The target is the cobalamin biosynthesis protein CobW, or possibly one domain of it. Its site is a patch of loops, helix and strand that mixes small nonpolar surfaces with charged side chains, several of them glutamates.

Target sequence: MTTWNLNGMKHHLFFCNGGSCTKKGAEEVVEAMRDEIKLQEADVRIHTTRTRCQGRCEDACVITVYPEGVWYKEVTPEIGRRIVREHLVGGSPVEEHISYTYEDELAARPDTKEGQSKTKRKEAQTK

The binder is a nanobody of 121 residues, starting from this sequence: QVQLVESGGGMVQPGGSLRLSCAASGFLFSLYGMSWVRRAPGKGPEWVSTISSLSFDISYAESVEGRFTISRDNAKNTLYLQMNSLKPEDTALYYCAKVVVIGGRILLAYWGQGTQVTVSS

This is the structural model for those sequences.
Amino acid sequence: MTTWNLNGMKHHLFFCNGGSCTKKGAEEVVEAMRDEIKLQEADVRIHTTRTRCQGRCEDACVITVYPEGVWYKEVTPEIGRRIVREHLVGGSPVEEHISYTYEDELAARPDTKEGQSKTKRKEAQTK
Amino acid sequence: QVQLVESGGGMVQPGGSLRLSCAASGFLFSLYGMSWVRRAPGKGPEWVSTISSLSFDISYAESVEGRFTISRDNAKNTLYLQMNSLKPEDTALYYCAKVVVIGGRILLAYWGQGTQVTVSS
């Protein structure tokens, strides 16, 4: 159990460690990405947190990055290392693995699986 | 695709100021680092400044630090360079560039046409 000093943080990575992501190798992704952060000497700038399910299980493994507001899909250990090197250190996102980014609000990229609707809508003729 | 259009150059006396703009389109501007590069007459490209996607990391060439300020407006997809205390050696064609990674290397790509800055008395 550790209480970190968070001063200097510029990126916060959230690793989905829910059931589906765990089955798809989330622990190996965590290990690879934390190792890459260390290799890049970026531990002060990049903080990491394991979460329970982030609600995008069909995209496993899921990584989210804030404050940028980027959601990554189908992250493997090697893709995770690329996210650290290319996006978080290098300034160039790994676009082919992005599922959601912000415009005015968080919005899906064209290939993103839709997922389950959160609303129970009435049968209404609205447009 | 990717298009970068620089503007705001001109002639100015030493000690003067100019503000350059770079209008970006064709990519997710708010997620990429951006740079300014300049090319003086008869010389190769010289890196000037780089800004990260959210402006958390900013760096300058030693020759311009303290005088130039890079900034960006992600809502307008625009990069800026405020140039103060201009010197004759700042005379150059100024380009903005997108930071990309190719083959594991960080590169400056997709330069625009450039905007001319001339500092002379």

Numbering runs sequentially along each chain and follows no antibody scheme. All structures and outcomes here come from computational prediction, and none from experiment. Each step is made on the best design so far, called the baseline, and compared with it.

The binder's Tyr32, in CDR1, lies against the target's Ser92, Pro93 and Glu95 and hydrogen-bonds to Glu95. If the binder carried Tyr32 to Asp, would its predicted binding get stronger?

No, it is predicted to weaken greatly. The model cannot place the binder reliably, so there are no new contacts to inspect. Losing the ring and bringing a negative charge toward Glu95 probably both hurt.

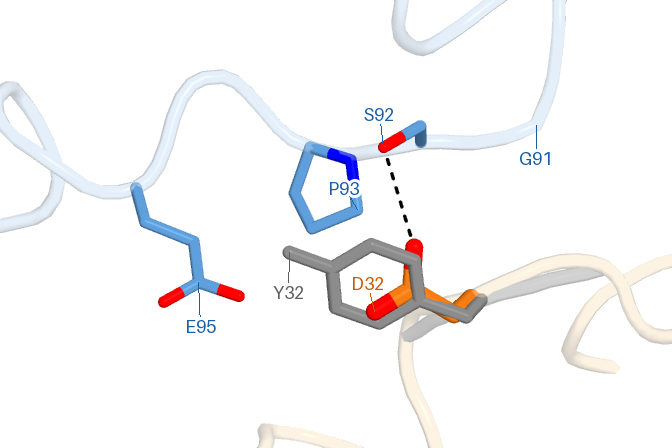
Tyr32 to Asp beside target Gly91, Ser92, Pro93 and Glu95, with the old side chain gray, the new one orange and target residues blue. In every panel, a dashed line is a polar contact in that particular model; the description keeps to bonds found in a majority of the models.

Ser30, also in CDR1, makes no lasting contact with the target. Does Ser30 to Arg leave the target bound more firmly in the model than the baseline does?

Yes, more firmly by prediction, and the mutation is kept. Arginine hydrogen-bonds to the backbone of the target's Glu68 and rests against its Tyr102. The longer side chain seems to span a gap that serine cannot.

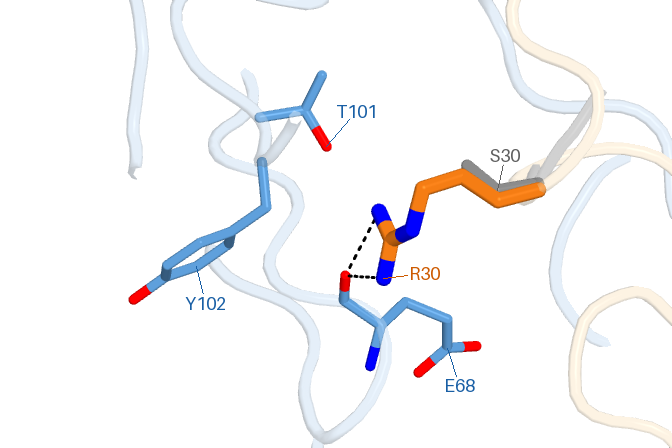
Ser30 to Arg, with target Glu68, Thr101 and Tyr102.

Gly33 in CDR1 forms a backbone-to-backbone hydrogen bond with the target's Gly91. Phe56 in CDR2 touches the target's Lys10 and Pro67, and its backbone hydrogen-bonds to Lys10. Is predicted binding impaired by Gly33 to Ala together with Phe56 to Met?

Not at all; it is predicted to be enhanced, and both join the baseline. Alanine keeps the backbone bond and adds packing against Gly91, while methionine holds on to Lys10 but leaves Pro67. The added methyl may improve the fit, though neither mutation is tested alone.

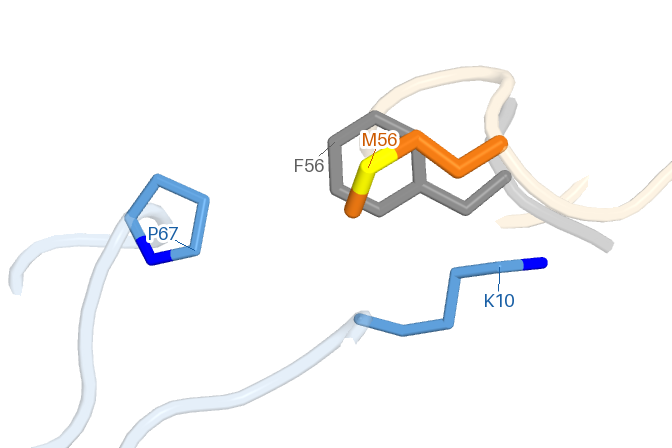
Phe56 to Met, with target Lys10 and Pro67.

In this baseline, Ile106 in CDR3 has no consistent contact with the target. Will Ile106 to Val let the modelled binder engage more strongly?

No, it is expected to engage about as strongly, and the baseline stands. Valine makes no consistent contact either, so the lost carbon apparently matters little.

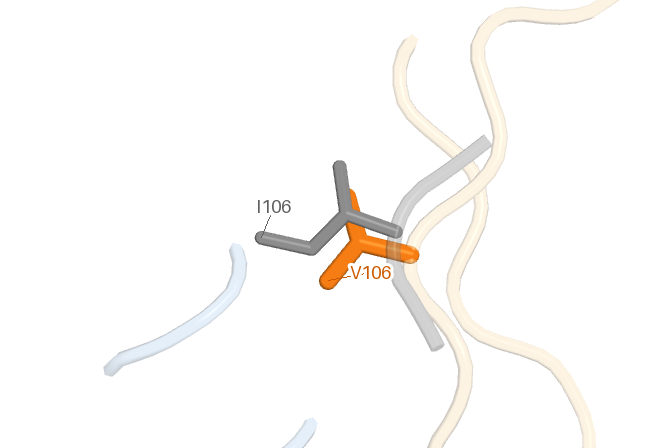
Ile106 to Val, with no target residue near enough to draw.

Imagine a binder that differs from the baseline only by Ile106 to Val and Leu107 to Ile, CDR3 neighbours that both lack a stable target contact. How would its predicted affinity compare?

Predicted affinity is roughly unchanged, and neither mutation is kept. These conservative replacements still offer the target nothing to hold.

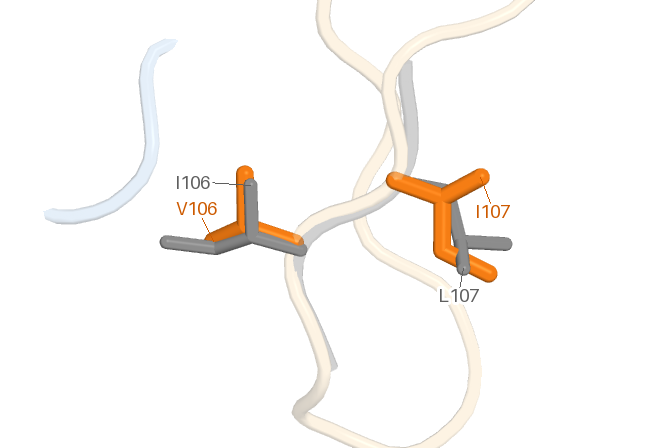
Ile106 to Val and Leu107 to Ile, with no target residue near enough to draw.

Val101 in CDR3 sits against the target's Glu86. If the binder carried Val101 to Glu, would its computed binding get stronger?

No, computed binding weakens instead, and valine stays. The glutamate still touches Glu86, but this brings negative charges together, and repulsion is the likely cost.

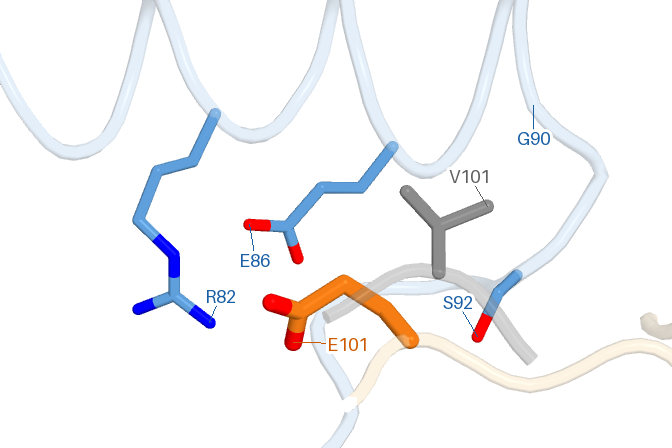
Val101 to Glu, with target Arg82, Glu86, Gly90 and Ser92.

Leu28 in CDR1 leans on the target's Arg109. Does Leu28 to Glu leave the target more firmly bound in the model?

No, less firmly by prediction, so it is dropped. Glutamate forms a salt bridge with Arg109 but also lies near the target's Glu95 and Glu103, whose repulsion may outweigh it. Elsewhere, binder Arg30 and Met56 gain contact with target Glu103 and Pro67, respectively. Binder Leu31 loses target Val70, and binder Asp57 loses its salt bridge to target Lys10.

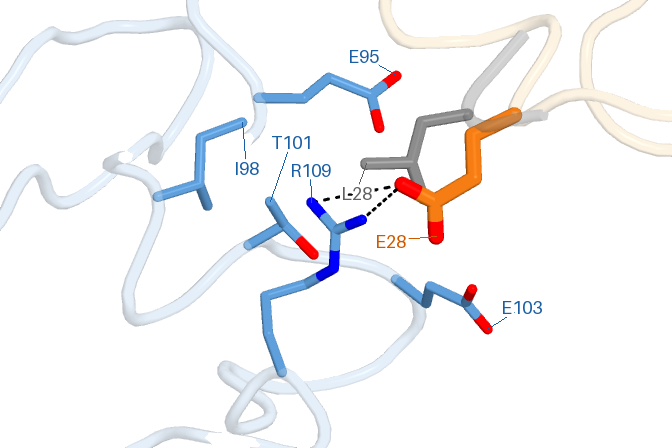
Leu28 to Glu, with target Glu95, Ile98, Thr101, Glu103 and Arg109.

The binder's Met56 meets target Lys10 through packing and a backbone hydrogen bond, while its Val101 touches target Glu86. Is predicted binding impaired by Met56 to Glu with Val101 to His?

Yes, the model finds it impaired, and the pair is discarded. Glu56 still touches Lys10 but trades the backbone bond for a hydrogen bond to target His11. His101 adds contact with target Gly90 and Ser92 and hydrogen-bonds to Ser92, as does the backbone of binder Val99. However, binder Tyr32 loses its packing against Glu95, and Asp57 its bridge to Lys10. The losses may exceed the gains, but neither mutation can be singled out.

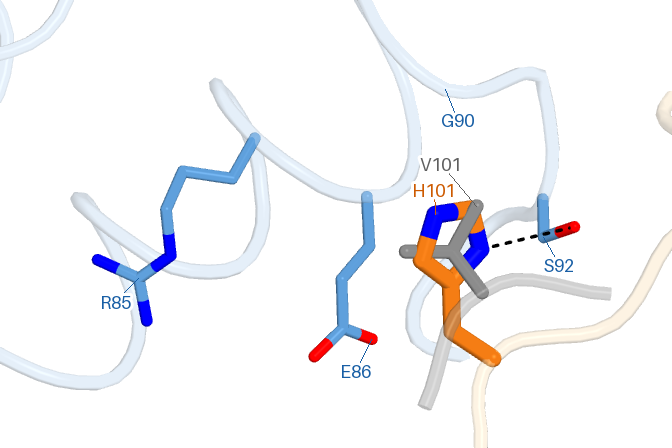
Val101 to His, with target Arg85, Glu86, Gly90 and Ser92.

With binder Leu28 against target Arg109 and binder Met56 against target Lys10, will Leu28 to Pro plus Met56 to Tyr give stronger predicted engagement?

No, predicted engagement is weaker, and the baseline holds. Proline touches target Glu95 instead of Arg109, tyrosine preserves the Lys10 contacts, and binder Arg30 loses hydrogen bonds to target Thr101 and Tyr102. Proline might reshape CDR1, though this step cannot separate its effect from tyrosine's.

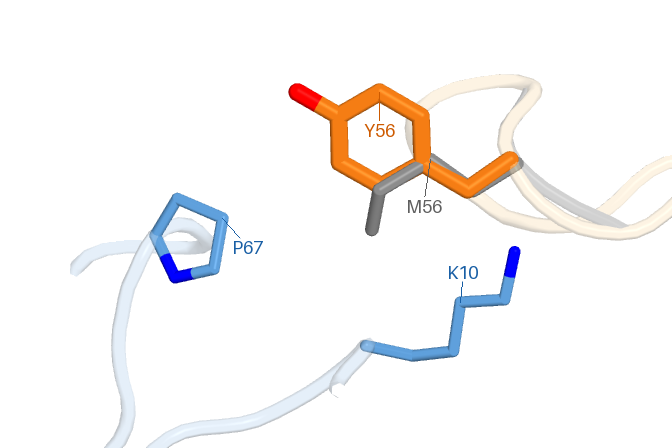
Met56 to Tyr, with target Lys10 and Pro67.

In the current baseline, binder Arg30 hydrogen-bonds to target Thr101 and the backbone of Tyr102, and also rests against Tyr102. Imagine changing only Arg30 to Met. How would the computed affinity compare?

Computed affinity is lower, so arginine remains. Methionine merely grazes target Glu68 and Tyr102, suggesting that length is insufficient without arginine's hydrogen-bonding tip.

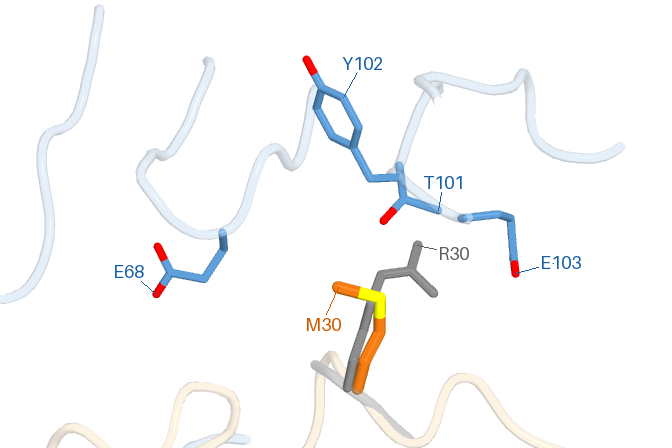
Arg30 to Met, with target Glu68, Thr101, Tyr102 and Glu103.

Leu31 in CDR1 nestles among the target's Val70, Pro93 and Thr101. If the binder carried Leu31 to Ile, would its modelled binding get stronger?

No, it is predicted to weaken, and leucine is retained. Isoleucine keeps Val70 and Pro93 but loses Thr101, and binder Arg30 loses its bond to that threonine too. Branching closer to the backbone probably fits this spot less well.

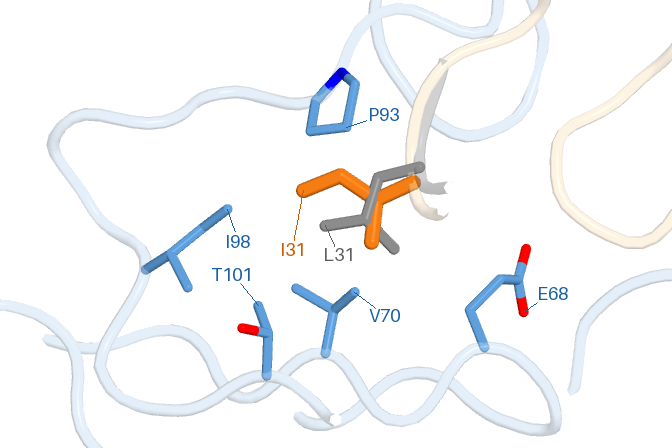
Leu31 to Ile, with target Glu68, Val70, Pro93, Ile98 and Thr101.

Leu54 in CDR2 covers the target's Pro67 and Glu68. Is Leu54 to Ser expected to hold the target more firmly than the baseline does?

No, the expected hold is less firm, and the mutation is set aside. Serine makes no persistent contact. Binder Met56 picks up Pro67 and binder Asp57 settles against target Lys10, but these apparently cannot replace leucine's nonpolar bulk.

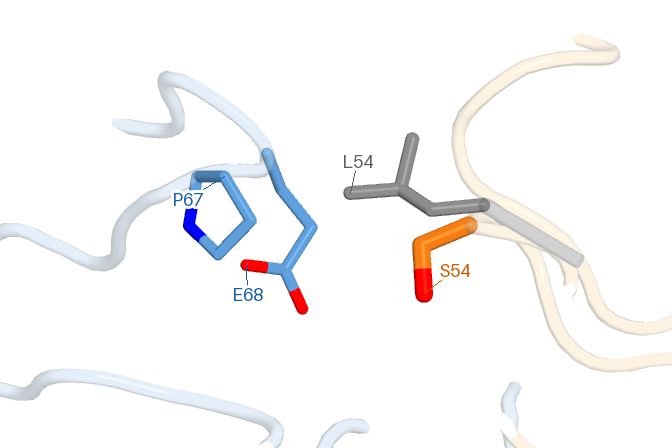
Leu54 to Ser, with target Pro67 and Glu68.

Leu108 in CDR3 has no regular contact with the target. Is modelled binding impaired by Leu108 to Pro?

Not at all; modelled binding is enhanced, and proline enters the baseline. It makes no regular contact itself, but the backbone of binder Val99 gains a hydrogen bond to target Ser92, while binder Arg30 loses its bond to the backbone of target Tyr102. Proline restricts backbone motion and may steady CDR3 in a useful shape, although the contacts alone do not establish this.

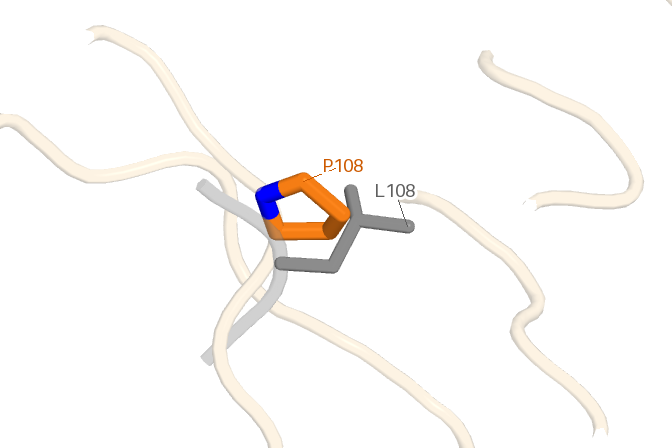
Leu108 to Pro, with no target residue near enough to draw.

Ser53 in CDR2 only brushes the target's Glu68. Will Ser53 to Arg let the modelled binder engage more strongly?

No, far less strongly by prediction, so serine stays. No dependable arrangement of the complex emerges to explain why. Despite its charge being opposite to that of Glu68, arginine may simply be too large for the space.

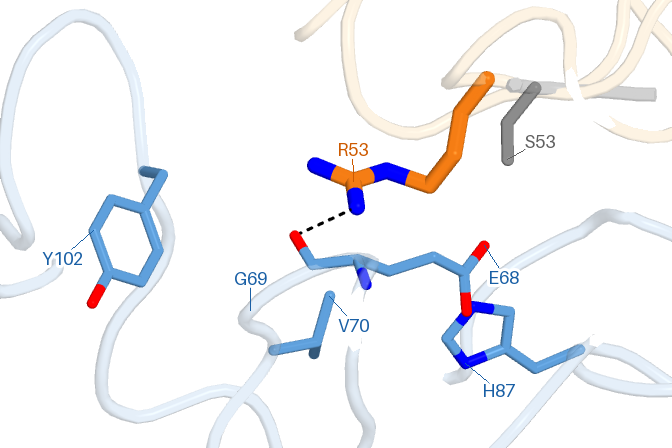
Ser53 to Arg, with target Glu68, Gly69, Val70, His87 and Tyr102.

Binder Arg30 now hydrogen-bonds to the backbone of target Glu68, and binder Ile106 touches target Gly90. Imagine a version with Arg30 to Gln and Ile106 to Val. How would its predicted affinity compare?

Predicted affinity is lower, and neither is carried forward. Glutamine bonds to the backbone of target Tyr102 instead, valine keeps Gly90, and binder Val99 loses its bond to target Ser92. Losing arginine is the likelier cause, since the valine made little difference earlier, albeit in another baseline.

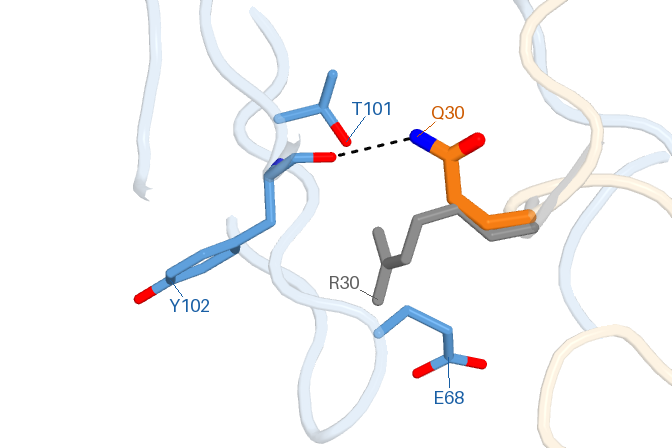
Arg30 to Gln, with target Glu68, Thr101 and Tyr102.

Binder Tyr32 still lies across target Ser92, Pro93 and Glu95, hydrogen-bonded to the glutamate. If the binder carried Tyr32 to Trp, would its computed binding get stronger?

No, computed binding weakens, and tyrosine is kept. Tryptophan makes the same contacts, hydrogen bond included, so they do not explain the result. Its larger ring may fit less comfortably.

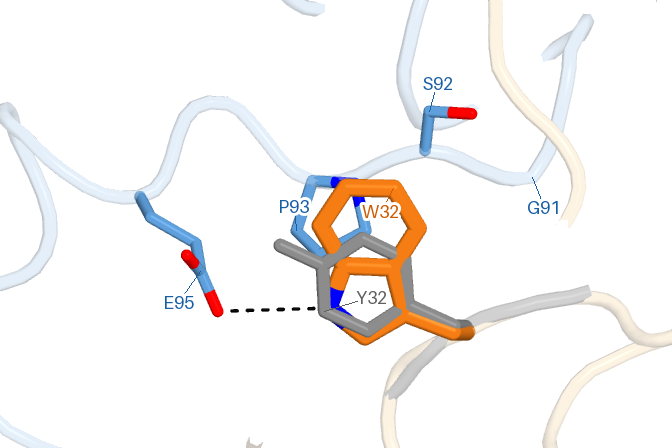
Tyr32 to Trp, with target Gly91, Ser92, Pro93 and Glu95.

Binder Leu28 still rests on target Arg109. Does Leu28 to Gln leave the target more firmly bound in the model?

No, about as firmly by prediction, and the baseline is unchanged. Glutamine hydrogen-bonds to target Thr101, Glu103 and Arg109, while binder Leu31 loses Val70 and binder Asp57 loses its bridge to Lys10. Glutamate here brought the same losses and fared worse against its baseline, which points to its charge as the problem.

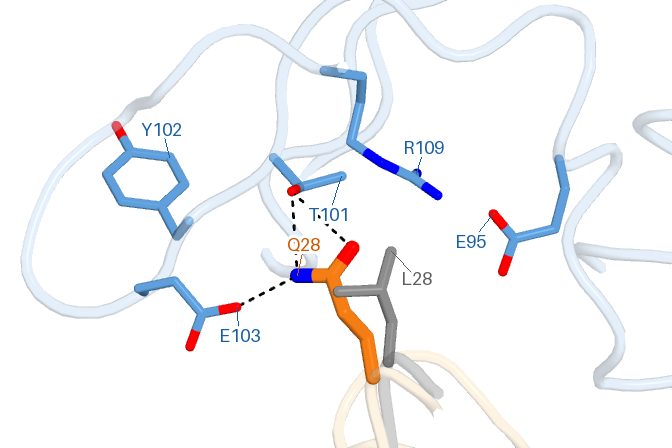
Leu28 to Gln, with target Glu95, Thr101, Tyr102, Glu103 and Arg109.

The best design overall carries Ser30 to Arg, Gly33 to Ala, Phe56 to Met and Leu108 to Pro. Its interface is confidently modelled, and it is predicted to bind far better than the starting design.

Final sequence: QVQLVESGGGMVQPGGSLRLSCAASGFLFRLYAMSWVRRAPGKGPEWVSTISSLSMDISYAESVEGRFTISRDNAKNTLYLQMNSLKPEDTALYYCAKVVVIGGRILPAYWGQGTQVTVSS

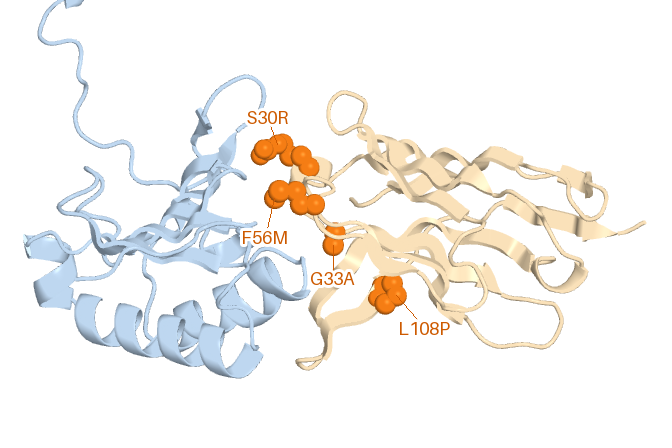
The final complex, with the target pale blue, the binder pale orange and side chains that differ from the start as orange spheres.

The predictions favor an interface built around the binder's CDR1: arginine at 30 to reach the target's backbone, leucine at 31 against target Val70 and Thr101, and tyrosine at 32 across target Ser92, Pro93 and Glu95. Binder position 28 accepts leucine or neutral, polar glutamine. Alanine at 33, against target Gly91, and methionine at 56, against target Lys10, are favored as a pair.

In CDR2, the models prefer nonpolar leucine at 54 over target Pro67 and Glu68, while Asp57, never varied, forms salt bridges with target Lys10 and Arg45. In CDR3, they favor uncharged valine at 101 beside target Glu86 and proline at 108, which seems to act indirectly. They argue against acidic side chains at binder positions 28, 32 and 101, all near target glutamates, against bulky arginine at 53, and against assuming that a similar side chain will serve at 31 or 32.